Interviewer: The target is the ribosome maturation factor RimM from Micrococcaceae, and this site sets a hydrophobic patch beside a glutamate-rich tail. How does a nanobody cover nonpolar surface while also satisfying charges and exposed backbone?

The target sequence is MRLQVARIGKPHGIRGEVTVQVLTDVPDDRFAPGEVLHVIDGPVKTLTVTKSRWNKTILLVDFAEIKDRNMAETFRQAHLEIEVTGEEESASDEWYEHELLDLKVIHDGKQVGVITALRTNPAQDLLVFKDLNGEEVYLPFVDEFVPDVDPEAGTVTITPPAGLLELNQGEEEK

The starting nanobody is QVQLVESGGGLVQAGGSLRLSCAASGSISSFLLTGWYRQAPGKQRELVAAIGINGRIKYADSVKGRFTLSRDNAKNTVYLQMNSLKPEDTAVYYCNVLHDSLYWGQGTQVTVSS

The predicted pose of the binder on its target:
């Protein structure tokens, strides 16, 4: 199974360092020296990390295969993926947004919506879905309210508090 | 942790009014759901009225037009104004919020005599 971890941005400096748009919640592990990443839509099949560093919120990465700025330009907008086994994926209790998008939301055996986002905040993670009327519902992403996530079946099972699913049918506060 | 303290219950004659209050220890404008539920003897707990983070309010059909949910964000307090009370409104009323979990108040008894 391949998992996206980044999209390569623009070159930084003249020696081939690039900015990356991080698509993983463990960037320090995924961009450690020695890691080999698969390149999608780029001039080579793999890139090997030699160094990574943060410049404030921007991750800068040096790859062994990218020697200068001209070569770095050829990777602009390329996507980077890793090969993961199912066991590595299951060893993490975290779900990434891309694993959840477009899954059918099931409540009491019926589809009540489709996942549109996972909002990760310091205080709590929120599962976001559109109900059958196209309105957004926000649900804390905890086992109590989300007892089952089954990407193979394409479903997420929820046990929300009574009233939550009906709020979008309510009246405006005066 | 969110703590909830209900008040305003009591005994009232049919046709009378009561106002329930629920004071929260956190900012009520950040809660995904804040509402009132009730449980009569021998019955399941049921929704009375709830307000979502987007400000929309859902009322149970049995209380529409008689009960009004409102809130005062500065006091972190949610109110339930109950008018035209009927004996079937007799129940323990619970405040409930959804934040990172579900939090319940202790409940306040409302008794409507005929």
């Amino acid at each position: 199974m391949r998992l996206q971890v980044a999209r390569i941005g623009k070159p930084h400096g003249i020696r081939g360092e690039v900015t990356v748009q991080v698509l993983t919640d463990v960037p320090d592990d995924r961009f450690a020296p020695g890691e080999v990443l698969h390149v999608i839509d780029g001039p080579v099949k793999t890139l090997t990390v030699t160094k990574s560093r943060w410049n404030k919120t921007i991750l800068l990465v040096d790859f062994a295969e990218i020697k200068d700025r001209n070569m770095a330009e050829t990777f602009r907008q390329a996507h980077l993926e890793i090969e993961v086994t199912g066991e590595e994926e299951s060893a993490s209790d975290e779900w990434y947004e891309h694993e959840l998008l477009d899954l059918k939301v099931i409540h009491d055996g019926k589809q009540v919506g489709v996942i549109t986002a996972l909002r990760t905040n310091p205080a709590q993670d929120l599962l976001v879905f559109k109900d059958l009327n196209g309105e957004e519902v926000y649900l804390p992403f905890v086992d109590e309210f989300v007892p089952d996530v089954d990407p193979e079946a394409g479903t997420v099972t929820i046990t929300p508090p009574a009233g939550l699913l009906e709020l979008n049918q309510g009246e405006e506060e005066k | 942790q969110v703590q909830l303290v209900e008040s305003g219950g009591g005994l009232v004659q049919a046709g009378g009014s009561l106002r329930l209050s629920c004071a929260a220890s956190g900012s009520i404008s950040s809660f995904l759901l804040t509402g009132w539920y009730r449980q009569a003897p021998g019955k399941q707990r049921e929704l009375v009225a709830a307000i979502g983070i987007n400000g929309r309010i859902k009322y149970a059909d049995s209380v529409k037009g008689r009960f009004t949910l409102s809130r005062d964000n500065a006091k972190n307090t949610v109110y339930l104004q109950m008018n035209s009370l009927k004996p079937e409104d007799t129940a323990v009323y619970y405040c409930n919020v959804l934040h990172d979990s579900l939090y319940w108040g202790q409940g306040t008894q409302v008794t409507v005599s005929s």

Designer: Every structure and outcome here is a computed prediction, not a measurement. Numbering is sequential along each chain, with no antibody scheme; residues we name up to 102 are the binder's, and those from 121 onward are the target's. Initially, CDR1 and CDR3 cover the patch around P140, F145, P161, L164 and L167, while CDR2 follows the tail toward E173. Each mutant is compared with the parent, the best design so far.

Interviewer: Take R56F, I57T and L98F. In CDR2, R56 forms a salt bridge with E135 and hydrogen-bonds to the N168 backbone, while I57 pairs backbones with E171. In CDR3, L98 rests on P140, F145, P161 and L164. Is this mutant predicted to bind more strongly?

Designer: No, far more weakly, and no reliable pose emerges. Phenylalanine cannot supply arginine's charge or side-chain hydrogen bonds, which may matter, but any of the substitutions could be responsible.

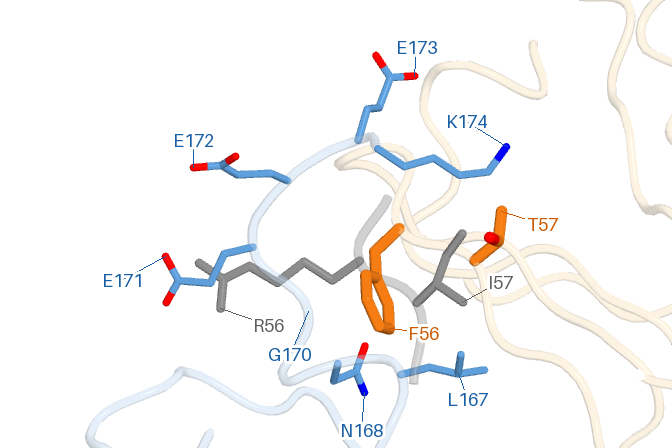
R56F and I57T near target N168 and G170 to K174, with old side chains gray, new ones orange and target residues blue. Each close-up shows one of several predicted models, with close polar atoms joined by dashes; only those that persist from model to model count as bonds in the text.

Interviewer: Consider G55Q and K58T in CDR2. G55 pairs backbones with E173, and K58 lies against E166 and L167. Can the pair be regarded as beneficial for predicted binding?

Designer: Yes, and this mutant becomes the parent. Q55 and T58 preserve those contacts, and framework L47 now meets G163. The shorter threonine may let the surfaces settle together, though its effect cannot be separated from glutamine's.

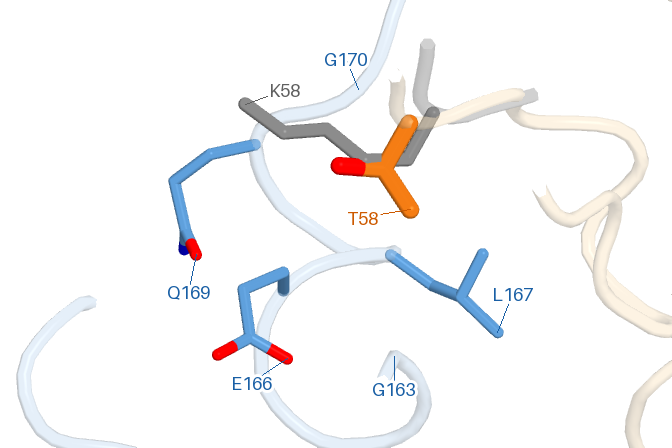
K58T beside target G163, E166 and L167.

Interviewer: What about I57F with D100G? I57 also leans on E173, while D100 in CDR3 only grazes Q124 and P140. Would you keep or drop it?

Designer: Drop it; predicted binding suffers greatly. F57 touches E172 and E173 but loses the backbone bond to E171. Y59 leaves E171 too, and R56 stops packing against N168 and G170. G100 stays peripheral. The substitutions together seem to disturb how the tail lies along CDR2.

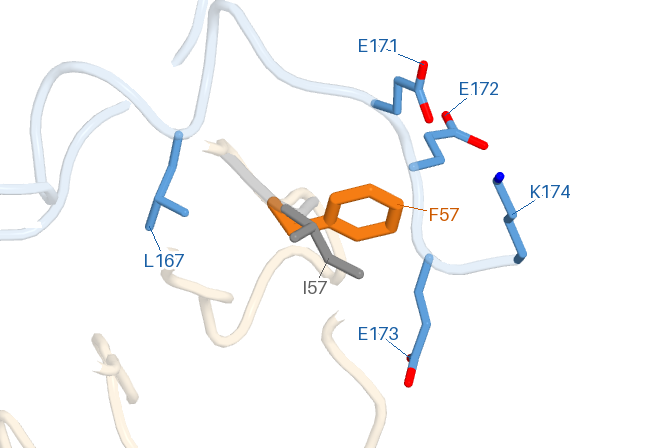
I57F near target E171, E172 and E173, with the parent superimposed on the mutant's pose.

Interviewer: R56Y replaces the arginine bridging to E135, and Y59H replaces a CDR2 tyrosine resting on E171. Does the modelled binder become less sticky?

Designer: Yes, less sticky. Y56 lies against E171 and E172, without the salt bridge or the N168 bond, and H59 finds no lasting contact. L33 gains P161, but that apparently cannot make up for the looser hold on the tail.

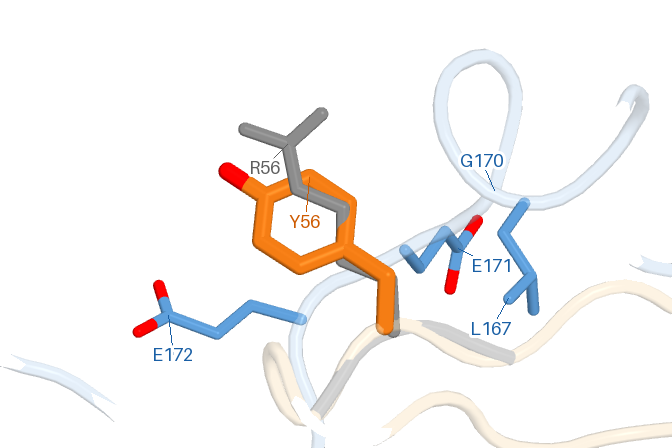
R56Y near target G170, E171 and E172, with the parent superimposed on the mutant's pose.

Interviewer: L33Y changes a CDR1 leucine touching G163, L164 and L167, and D100S changes the aspartate near Q124. Is this a stronger binder in the prediction?

Designer: No, a much weaker one, and the pose moves. Y33 retains L164 and L167, and new contacts include a backbone hydrogen bond between position 100 and N121. However, L98 loses L164 and Y59 loses E171. The ring may be too bulky for this part of the patch.

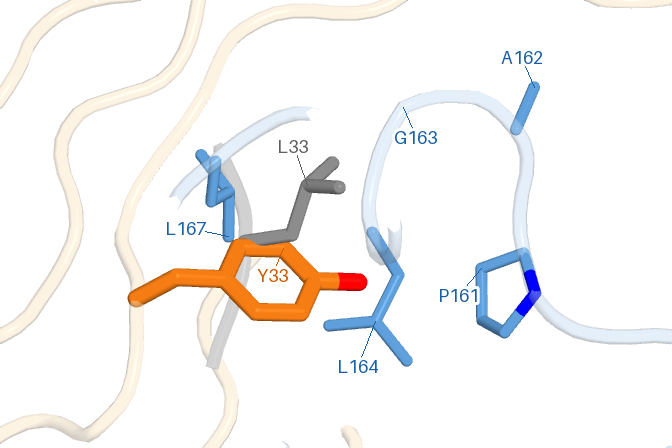
L33Y beside target G163, L164 and L167.

Interviewer: Now R56N, L98V and L102F. R56 holds E135 and N168, and both CDR3 leucines touch F145 and P161. Are these expected to benefit engagement?

Designer: No, they are strongly detrimental, leaving no trustworthy pose. Asparagine lacks arginine's reach and charge, valine is shorter than leucine, and phenylalanine is bulkier. Both the polar and the nonpolar contacts could suffer.

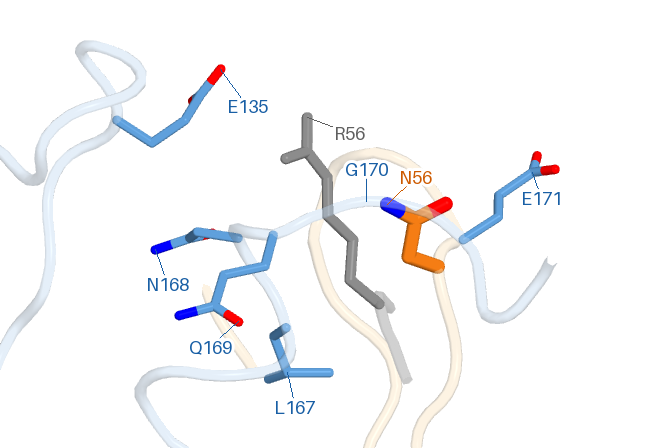
R56N near target E135, N168 and G170.

Interviewer: Take Q55R, H99V and L102M. Q55 pairs backbones with E173, H99 in CDR3 brushes P140, and L102 touches F145 and P161. Keep or drop?

Designer: Keep it as the new parent; predicted binding improves. R55 and M102 retain their predecessors' contacts, and V99 adds a backbone hydrogen bond to Q124, although L33 loses L167. That bond may help, as may positive charge near the acidic tail, though R55 shows no salt bridge.

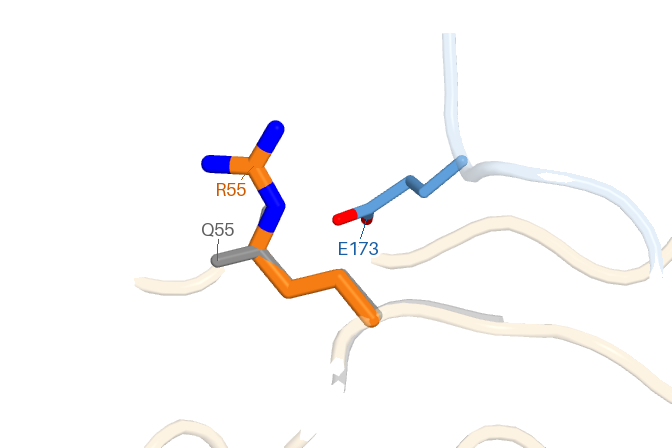
Q55R beside target E173.

Interviewer: How about I51F, N54L and M102W? In CDR2, I51 rests on E173 and N54 hydrogen-bonds to N168; M102 covers F145 and P161. Is the binder predicted to become less sticky?

Designer: Yes, far less, with no dependable pose. Leucine cannot make asparagine's side-chain hydrogen bond, and the rings may crowd places that suit aliphatic residues. The individual effects remain unresolved.

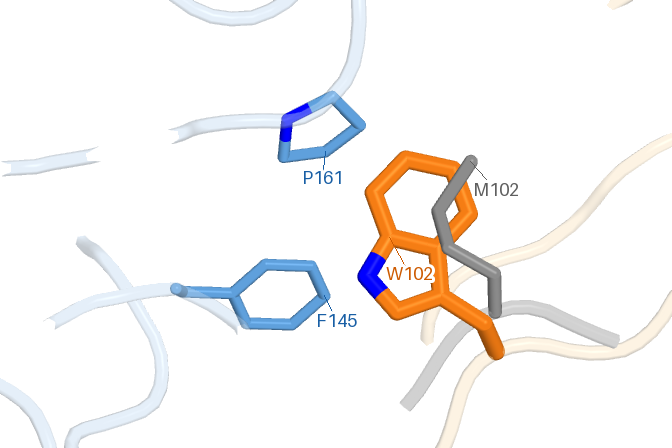
M102W near target F145 and P161, with the mutant superimposed on the parent's pose.

Interviewer: I57F, T58W and Y59W alter a stretch where I57 touches E171 and E173, T58 touches E166 and L167, and Y59 touches E171. Is modelled binding stronger?

Designer: No, far weaker. This time F57 preserves the backbone bond, but W58 loses L167 and W59 has no stable partner. R56 gains a salt bridge to E172 while losing its N168 bond; L33 trades L164 for L167, and I51 leaves E173. Adjacent large rings probably distort the fit.

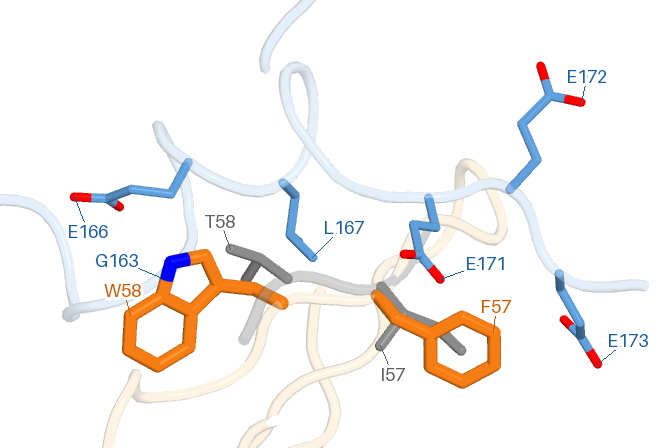
I57F and T58W near target E166, L167, E171 and E173.

Interviewer: Consider I51L, Y59F and L98Y. I51 touches E173, Y59 touches E171, and L98 sits among P140, F145, P161 and L164. Is that beneficial for predicted engagement?

Designer: No, it is very detrimental, and the binder cannot be placed with confidence. Tyrosine may overfill the space at 98. Since phenylalanine and valine there also accompany lost poses, I suspect leucine's shape matters, although it never changes alone.

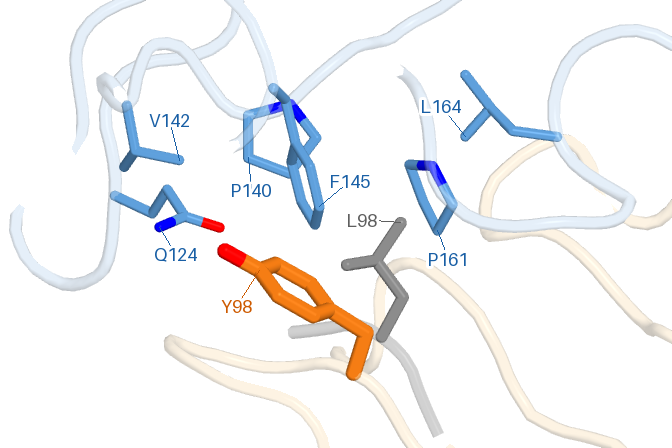
L98Y among target P140, F145, P161 and L164.

Interviewer: What of L33M, S101T and M102L? L33 touches G163 and L164, S101 in CDR3 skims F145, and M102 lies on F145 and P161. Would you keep it?

Designer: Yes; computed binding improves, so it becomes the parent. M33 recovers L167, T101 hydrogen-bonds to E144, and the restored L102 keeps F145 and P161. Flexible methionine may follow the surface where a rigid tyrosine does not, and threonine's bond may secure the patch's edge.

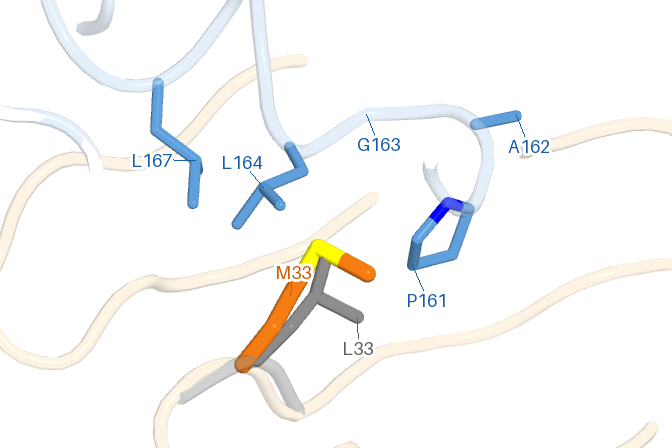
L33M beside target G163, L164 and L167.

Interviewer: Take G52N, T58K and D100Y. G52 in CDR2 scarcely meets L167, T58 lies on E166 and L167, and D100 only grazes Q124, P140, V142 and F145. Is the binder expected to become less sticky?

Designer: Yes, less sticky. N52 touches L167 and bonds to N168, Y100 meets Q124, and further packing appears nearby. But K58 lacks the E166 contact, M33 loses G163, Y59 loses E171, and framework Y37 stops packing against A162. The new contacts seem to displace more useful ones.

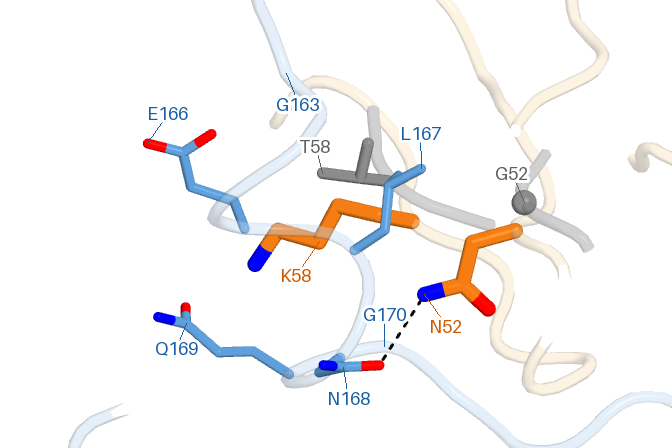
T58K and G52N near target E166, L167 and N168.

Interviewer: I51Y and I57K replace the isoleucines resting on E173. Does the prediction show a stronger binder?

Designer: No, a far weaker one. Y51 hydrogen-bonds to E173, and K57 keeps the E171 backbone bond but no longer packs against E173. R56 loses its E135 salt bridge, M33 loses G163, and T58 loses E166. Adding positive charge near this tail appears insufficient when the surrounding fit changes.

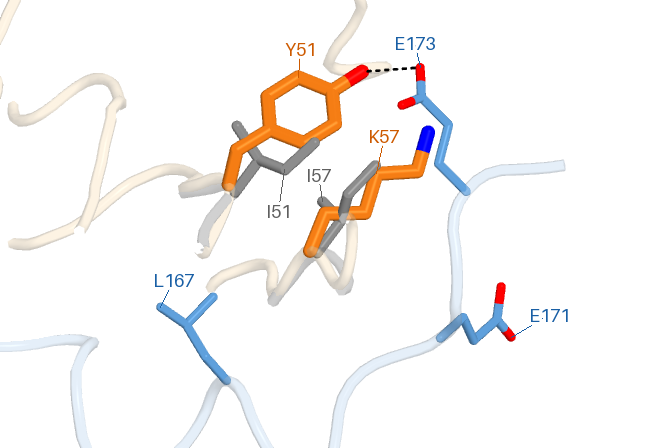
I57K and I51Y near target E171 and E173.

Interviewer: Now G52S, V99T and L102I. G52 lightly touches L167, V99 bonds to Q124 through its backbone, and L102 covers F145 and P161. Can these be regarded as beneficial in the model?

Designer: No, they are severely detrimental, and no credible pose results. The contacts don't explain why such modest changes cost so much. Position 52 may have little room for a side chain, or isoleucine's branching may fit poorly at 102.

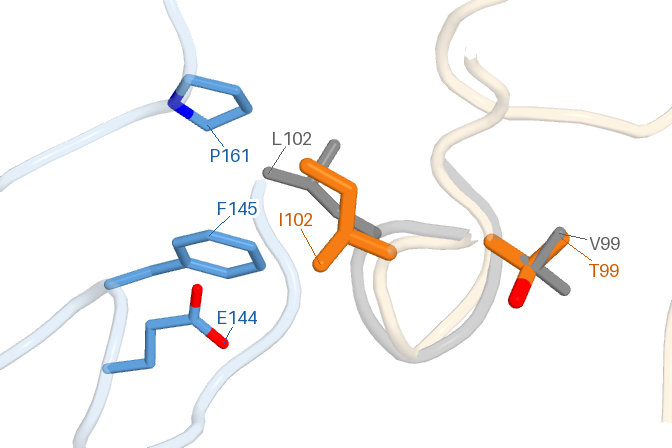
L102I and V99T near target E144, F145 and P161, with the mutant superimposed on the parent's pose.

Interviewer: Consider R55G, T58E and D100E. R55 pairs backbones with E173, T58 touches E166 and L167, and D100 sits loosely near Q124. Keep or drop?

Designer: Drop it; predicted binding suffers badly. G55 and E58 retain those contacts and E100 meets Q124, but M33 loses G163 and L102 loses F145. Removing a positive charge while placing a negative one beside E166 probably repels this acidic surface.

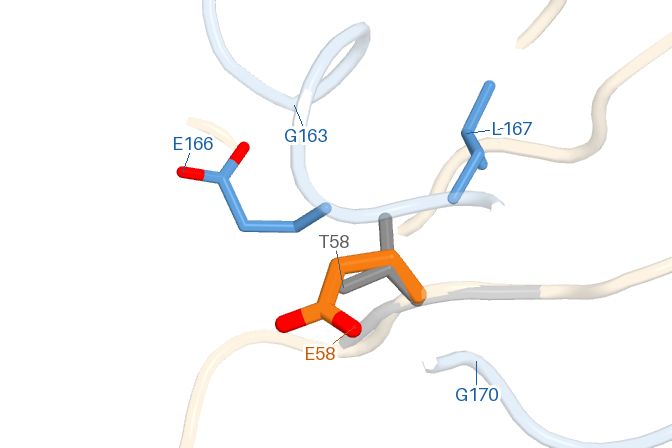
T58E beside target G163, E166 and L167.

Interviewer: Which design comes out best overall?

Designer: The parent carrying L33M, G55R, K58T, H99V and S101T relative to the start. It has a confidently modelled interface and is predicted to bind far better than the starting nanobody.

Its sequence is QVQLVESGGGLVQAGGSLRLSCAASGSISSFLMTGWYRQAPGKQRELVAAIGINRRITYADSVKGRFTLSRDNAKNTVYLQMNSLKPEDTAVYYCNVLVDTLYWGQGTQVTVSS

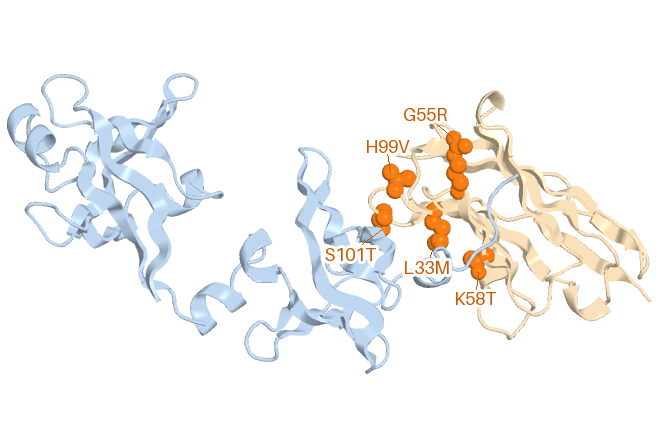
The whole final complex, with the target pale blue, the binder pale orange and side chains that differ from the start as orange spheres.

Interviewer: So what does this target want from a binder?

Designer: The predictions favor aliphatic side chains over the hydrophobic patch: methionine at 33, leucine at 98, and leucine or methionine at 102. Around it, they favor Y37 bonding to the A162 backbone, V99 to Q124 and T101 to E144.

Along the tail, they favor backbone pairing at 55 and 57, isoleucines at 51 and 57, N54 bonding to N168, compact threonine at 58 and Y59 against E171. Arginines supply complementary charge, with R56 bridging to E135, framework R71 to E173, and R55 possibly helping from nearby.

They disfavor new aromatic bulk at these contacts, replacing R56 or G52, and extra negative charge near E166. Because substitutions always come in groups, each preference is an inference, but the recurring lesson is to add contacts while preserving the fit of both patch and tail.